Interviewer: The target is a glutaredoxin family protein from Psychrobacter, possibly one domain of it: MYDDNIEVLRARVIAASTSLNSTENNNQWWLLGTSGCHLCDIAEQILAQFQSVQPITYQNVDIAEFDEALMMDFATSIPVILTPSKRLDYPFSVMDLQQLLAHN

The starting nanobody, numbered sequentially along its chain, is: QVQLQESGGGLVQAGGSLRLSCAASGTTYGINLMGWYRQAPGKEREFVATIFRGGKAKYADSVKGRFTISRDNAKNTVYLQMNSLKPEDTAVYYCAVFRDPYYASDGKNSYWGQGTQVTVSS

Designer: Every structure and binding outcome here is a computed prediction, with nothing measured.

Interviewer: The first variant changes the binder's phenylalanine 98 to glutamate, in CDR3. What does Phe98 touch?

Designer: The starting design has no reliable pose, so its contacts are unknown. The substitution is disfavored by the calculation. It trades a hydrophobic ring for a negative charge, but the variant's placement is also uncertain, leaving the loss unexplained.

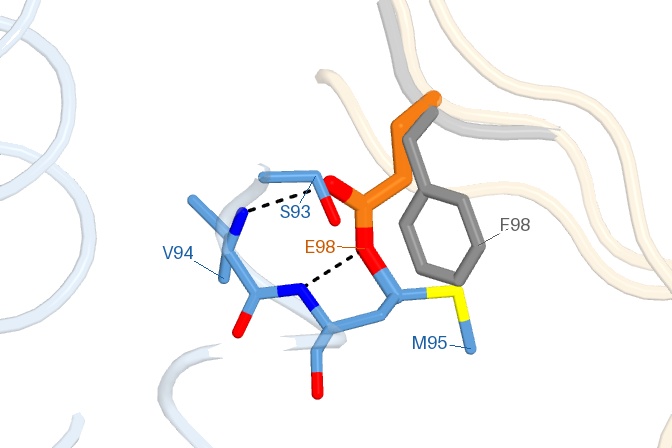
Phenylalanine 98 to glutamate near target Ser93, Val94 and Met95, with the old binder overlaid on the new pose, the old side chain gray, the new one orange and target residues blue. In every panel, a dashed line is a polar contact in that particular model; the text follows the consensus of the predictions, so the two can differ.

Interviewer: What about aspartate 100 to alanine, in the same loop?

Designer: Asp100 has no known partners either. Predicted affinity is lower, and removing the charge yields no dependable binding arrangement.

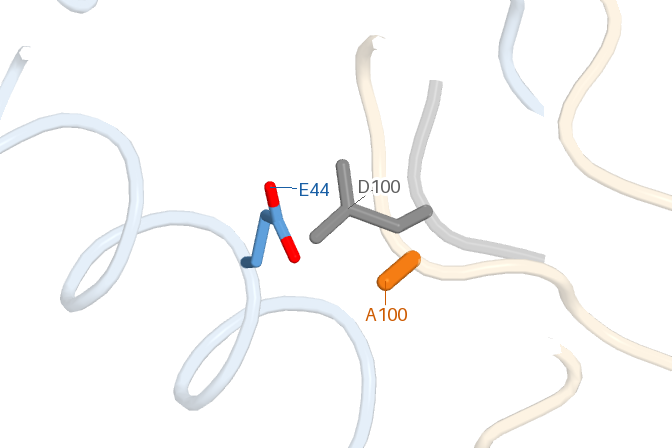
Aspartate 100 to alanine near target Glu44, with the old binder overlaid on the new pose.

Interviewer: And tyrosine 29 to asparagine, in CDR1?

Designer: Predicted affinity is essentially unchanged. Neither the ring nor the smaller amide can be placed against the target with confidence, so the starting design remains the current lead.

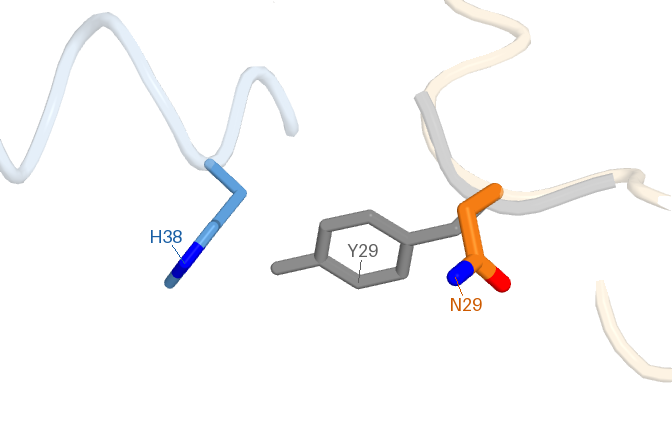
Tyrosine 29 to asparagine, shown with target His38.

Interviewer: In CDR2, how does lysine 58 to leucine fare?

Designer: It brings a predicted loss. A branched hydrocarbon replaces a flexible, charged side chain, and the docking stays unresolved.

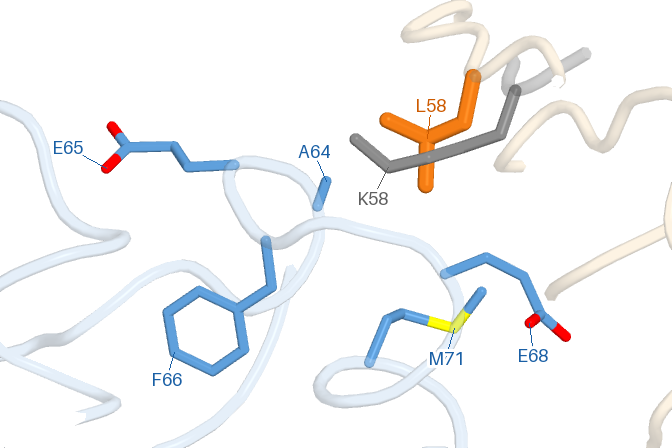
Lysine 58 to leucine, shown with target Ala64, Glu65, Phe66, Glu68 and Met71.

Interviewer: What happens with phenylalanine 52 to methionine, also in CDR2?

Designer: That is computed to be unfavorable. Methionine is still hydrophobic but lacks the rigid, flat ring. Without a trustworthy pose for either, I can't say whether that is the cause.

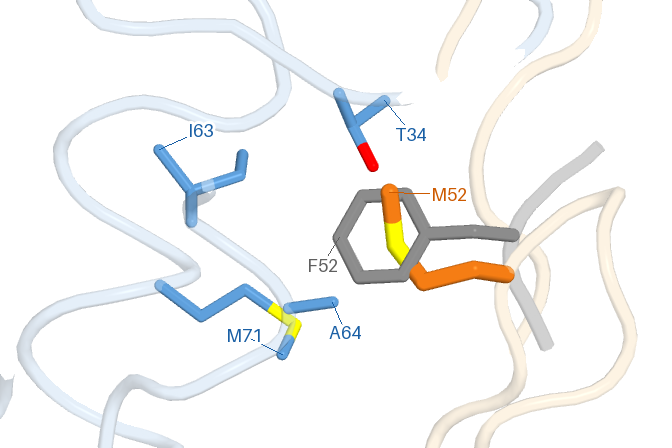
Phenylalanine 52 to methionine, shown with target Thr34, Ile63, Ala64 and Met71.

Interviewer: And next door, arginine 53 to histidine?

Designer: Predicted affinity decreases. Histidine is shorter and mostly uncharged, but there are no credible contacts to compare.

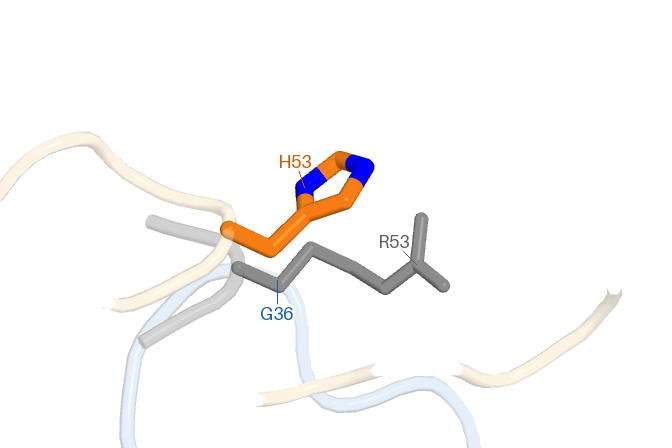
Arginine 53 to histidine, shown with target Gly36.

Interviewer: Back in CDR3, what does aspartate 100 to phenylalanine do?

Designer: The calculation disfavors it. An aromatic ring here does not settle the starting nanobody onto any one site.

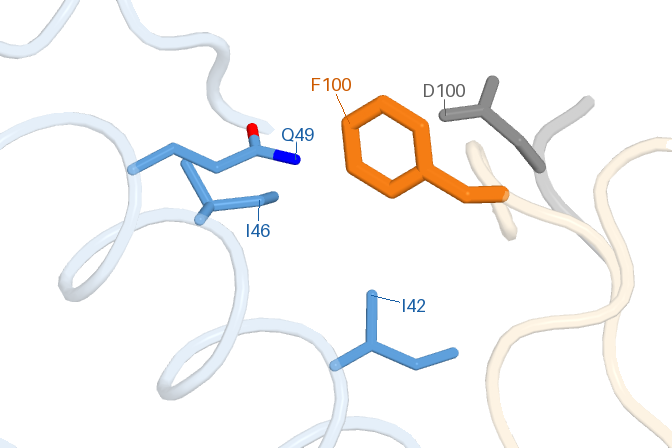
Aspartate 100 to phenylalanine near target Ile42, Ile46 and Gln49, with the old binder overlaid on the new pose.

Interviewer: And aspartate 100 to leucine?

Designer: Another predicted loss, with the pose still in doubt. In this background, all three nonpolar replacements fall behind aspartate.

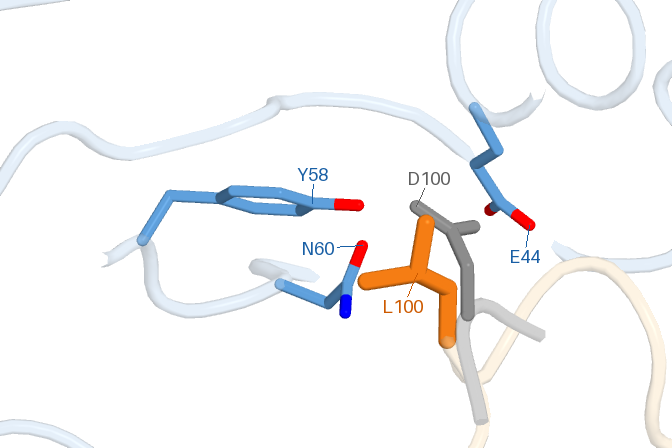
Aspartate 100 to leucine near target Glu44, Tyr58 and Asn60, with the old binder overlaid on the new pose.

Interviewer: How about lysine 56 to tyrosine, in CDR2?

Designer: Predicted affinity is lower. A positive charge is gone, though no reliable structure shows whether it had a partner. The starting design is still the current lead.

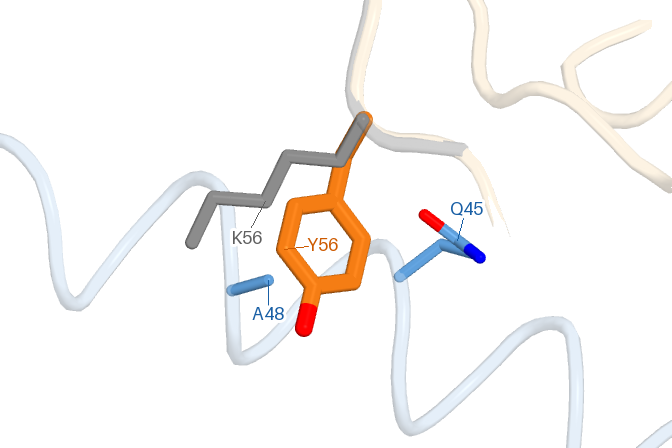
Lysine 56 to tyrosine near target Gln45 and Ala48, with the old binder overlaid on the new pose.

Interviewer: What about lysine 58 to histidine?

Designer: Lys58 has no assignable contacts. This substitution is favored by the calculation and becomes the current lead, now with a confident pose. His58 hydrogen-bonds to the backbone of the target's Ala64 and Phe66, and rests against Ala64 and Met71. Its compact ring probably suits a spot that offers both backbone polar groups and a nonpolar surface. Leucine cannot make those side-chain hydrogen bonds, and lysine is longer and floppier.

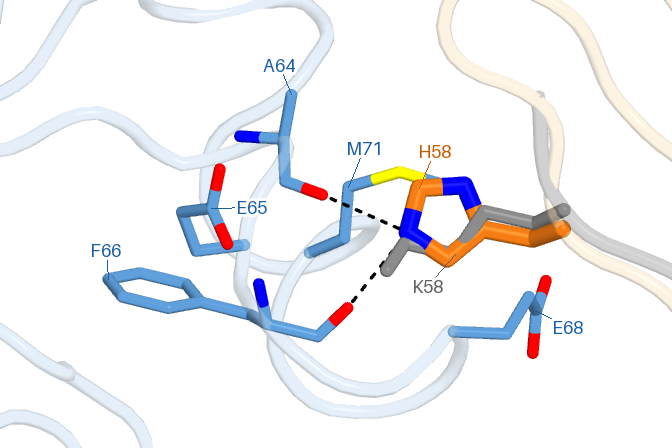
Lysine 58 to histidine, shown with target Ala64, Glu65, Phe66, Glu68 and Met71.

Interviewer: From that lead, what does histidine 58 to isoleucine do?

Designer: It replaces the residue holding those backbone bonds and touching Met71. Predicted affinity decreases sharply, and the pose is no longer reliable. Together with leucine, this suggests that hydrophobic bulk cannot stand in for the ring and its hydrogen bonding. His58 stays.

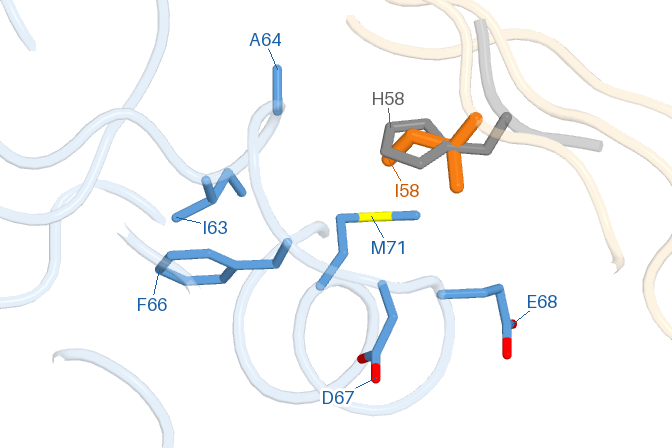
Histidine 58 to isoleucine, shown with target Ile63, Ala64, Phe66, Asp67, Glu68 and Met71.

Interviewer: And leucine 33 to phenylalanine, in CDR1?

Designer: Leu33 lies against the target's Met72, on a helix. The result is a large predicted loss, with no dependable pose left. The bigger, stiffer ring may not fit where leucine does, so Leu33 is kept.

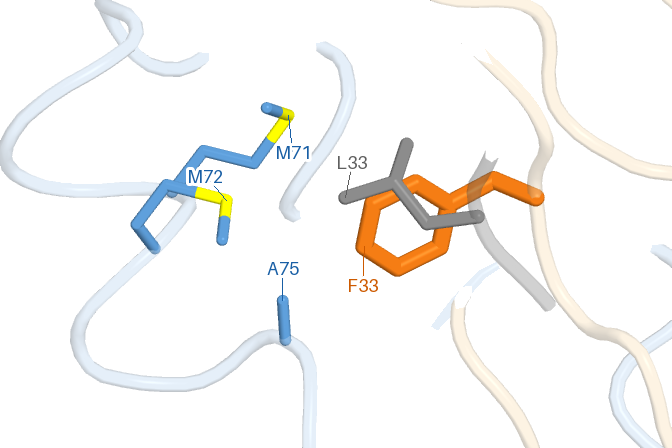
Leucine 33 to phenylalanine, shown with target Met71, Met72 and Ala75.

Interviewer: What about proline 101 to lysine, in CDR3?

Designer: Pro101 sits against the target's Thr76. Predicted affinity increases greatly, and this variant becomes the current lead. Lys101 makes a backbone-to-backbone hydrogen bond with Thr76, contacts Ser77 and Asp89, and forms a salt bridge with Asp89. Elsewhere, the binder's Tyr29 loses contact with the target's His38.

Proline has no backbone NH and restricts the loop's shape, so replacing it plausibly lets the main chain pair with the target. The charge may help too, but this variant cannot separate the two effects.

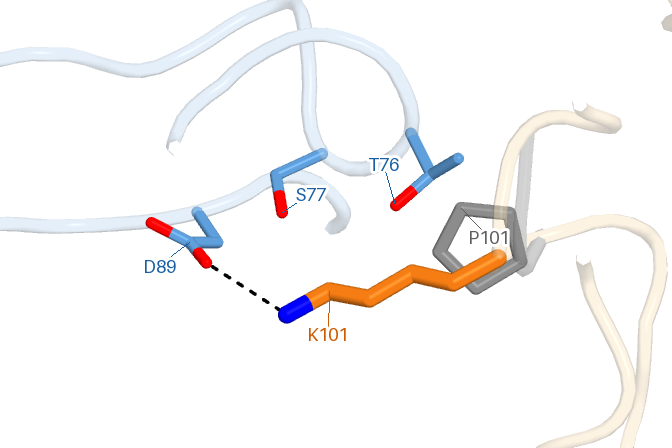
Proline 101 to lysine, shown with target Thr76, Ser77 and Asp89.

Interviewer: With His58 and Lys101 in place, how does asparagine 32 to lysine fare?

Designer: Asn32, in CDR1, only grazes the target's Gly36, Cys37 and Ile78. The substitution is computed to be strongly unfavorable, and confidence in the pose disappears. Such light contacts don't explain so large a drop, though a long, charged side chain may find no room there. Asn32 stays.

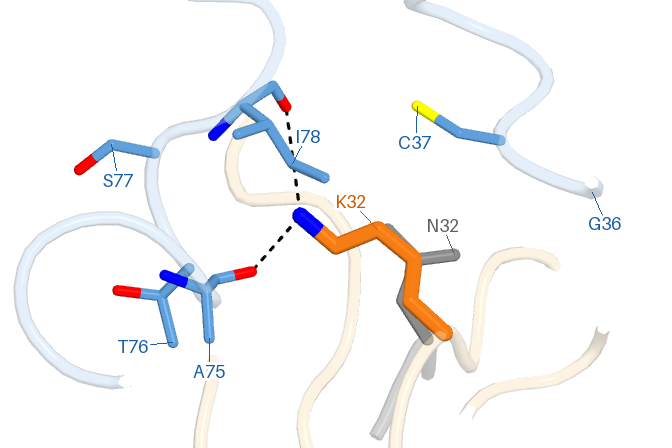
Asparagine 32 to lysine, shown with target Gly36, Cys37, Ala75, Thr76, Ser77 and Ile78.

Interviewer: And aspartate 100 to tyrosine?

Designer: In the current lead, Asp100 just brushes the target's Leu39, Thr76, Ser77 and Ile78. Tyrosine gives a predicted gain and is carried forward. Its ring nestles against the target's Cys37, His38, Leu39 and Ile78, a fairly nonpolar patch that probably suits it better than a short carboxylate.

Other contacts adjust. The binder's Asn32 gains a hydrogen bond to the backbone of target Ala75, and its Tyr103 gains one to target His38. Lys101 now leans on Thr76, giving up Ser77 and Asp89, salt bridge included. That suggests the bridge is dispensable.

Interviewer: How does that square with phenylalanine at the same position?

Designer: Phenylalanine, leucine and alanine all belong to the starting background, without His58, Lys101 or a settled pose. The difference could come from that context or from tyrosine's hydroxyl, and these variants cannot tell us which.

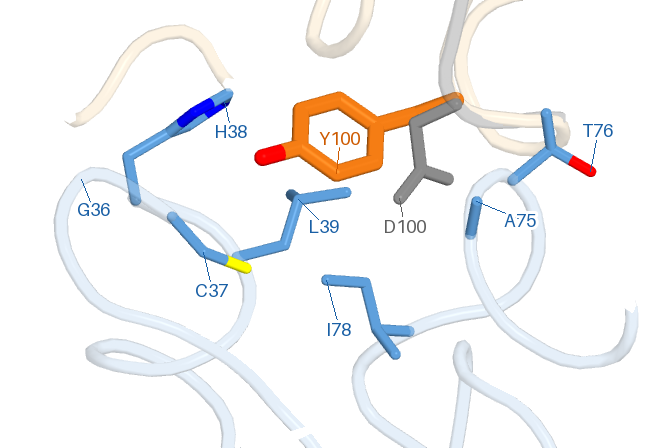
Aspartate 100 to tyrosine, shown with target Gly36, Cys37, His38, Leu39, Ala75, Thr76 and Ile78.

Interviewer: What does phenylalanine 52 to tryptophan do?

Designer: Phe52 fits against the target's Thr34, Ile63, Ala64 and Met71. Predicted affinity is far lower with tryptophan. The pose shifts, and Trp52 keeps Thr34, Ile63 and Met71 but loses Ala64 and reaches Ala75 and Ile78. The larger ring probably pushes the binder out of its seat. Since methionine also loses in the starting background, the site seems to prefer phenylalanine's particular size and shape.

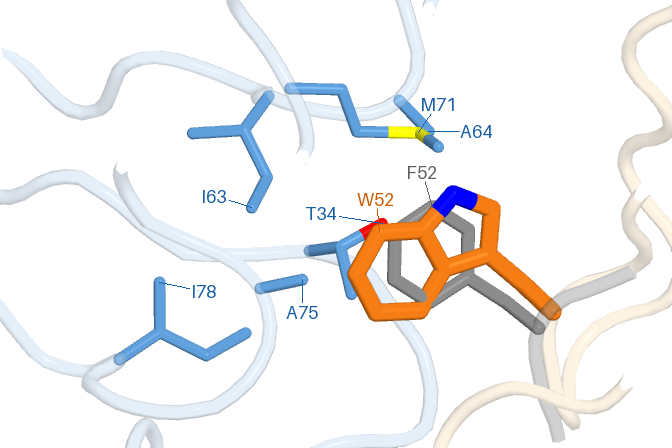
Phenylalanine 52 to tryptophan, shown with target Thr34, Ile63, Ala64, Met71, Ala75 and Ile78.

Interviewer: Which design comes out best overall?

Designer: The one combining lysine 58 to histidine, proline 101 to lysine and aspartate 100 to tyrosine. Its predicted affinity is far higher than the start's, and its modelled interface is confident. Its sequence is: QVQLQESGGGLVQAGGSLRLSCAASGTTYGINLMGWYRQAPGKEREFVATIFRGGKAHYADSVKGRFTISRDNAKNTVYLQMNSLKPEDTAVYYCAVFRYKYYASDGKNSYWGQGTQVTVSS

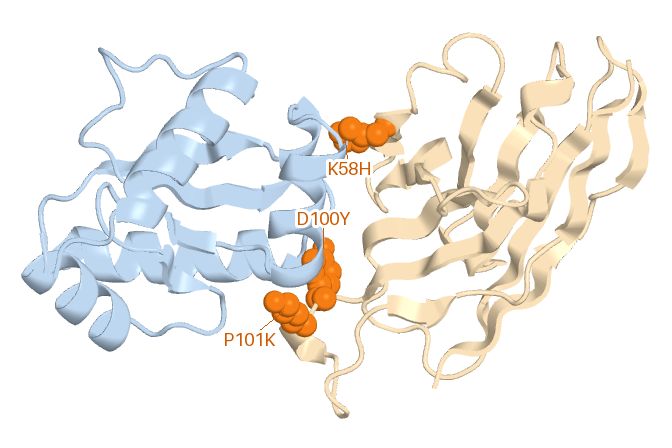
The whole final complex, with the target pale blue, the binder pale orange and side chains that differ from the start as orange spheres.

Interviewer: So what does this target want from a binder?

Designer: The predictions favor closely fitted nonpolar contacts supported by hydrogen bonds, several of them to the target's backbone. Around the target's Ala64 and Met71, that means a ring able to hydrogen-bond at binder position 58 and phenylalanine at 52. The binder's Leu33 covers target Met71 and Met72, and its Phe98 also meets Met72. Nearby, binder Lys56 pairs with target Asp62, and framework Phe47 rests on target Glu68.

Along the target's Ala75 and Thr76, they favor a small polar residue at binder position 32 and a backbone free to hydrogen-bond at 101, where lysine is the only replacement tried. The binder's Asn109 also bonds to Thr76. Around the target's His38 and Leu39, they favor aromatic cover from Tyr100, Tyr102 and Tyr103, with Tyr102 extending to target Tyr90 and Pro91, although only position 100 is varied.

They argue against larger side chains at binder positions 33 and 52, lysine at 32, branched hydrocarbons at 58 and proline at 101. Glutamate at 98 and tyrosine at 56 also fare poorly, but that evidence is weaker because it comes from designs without a reliable pose.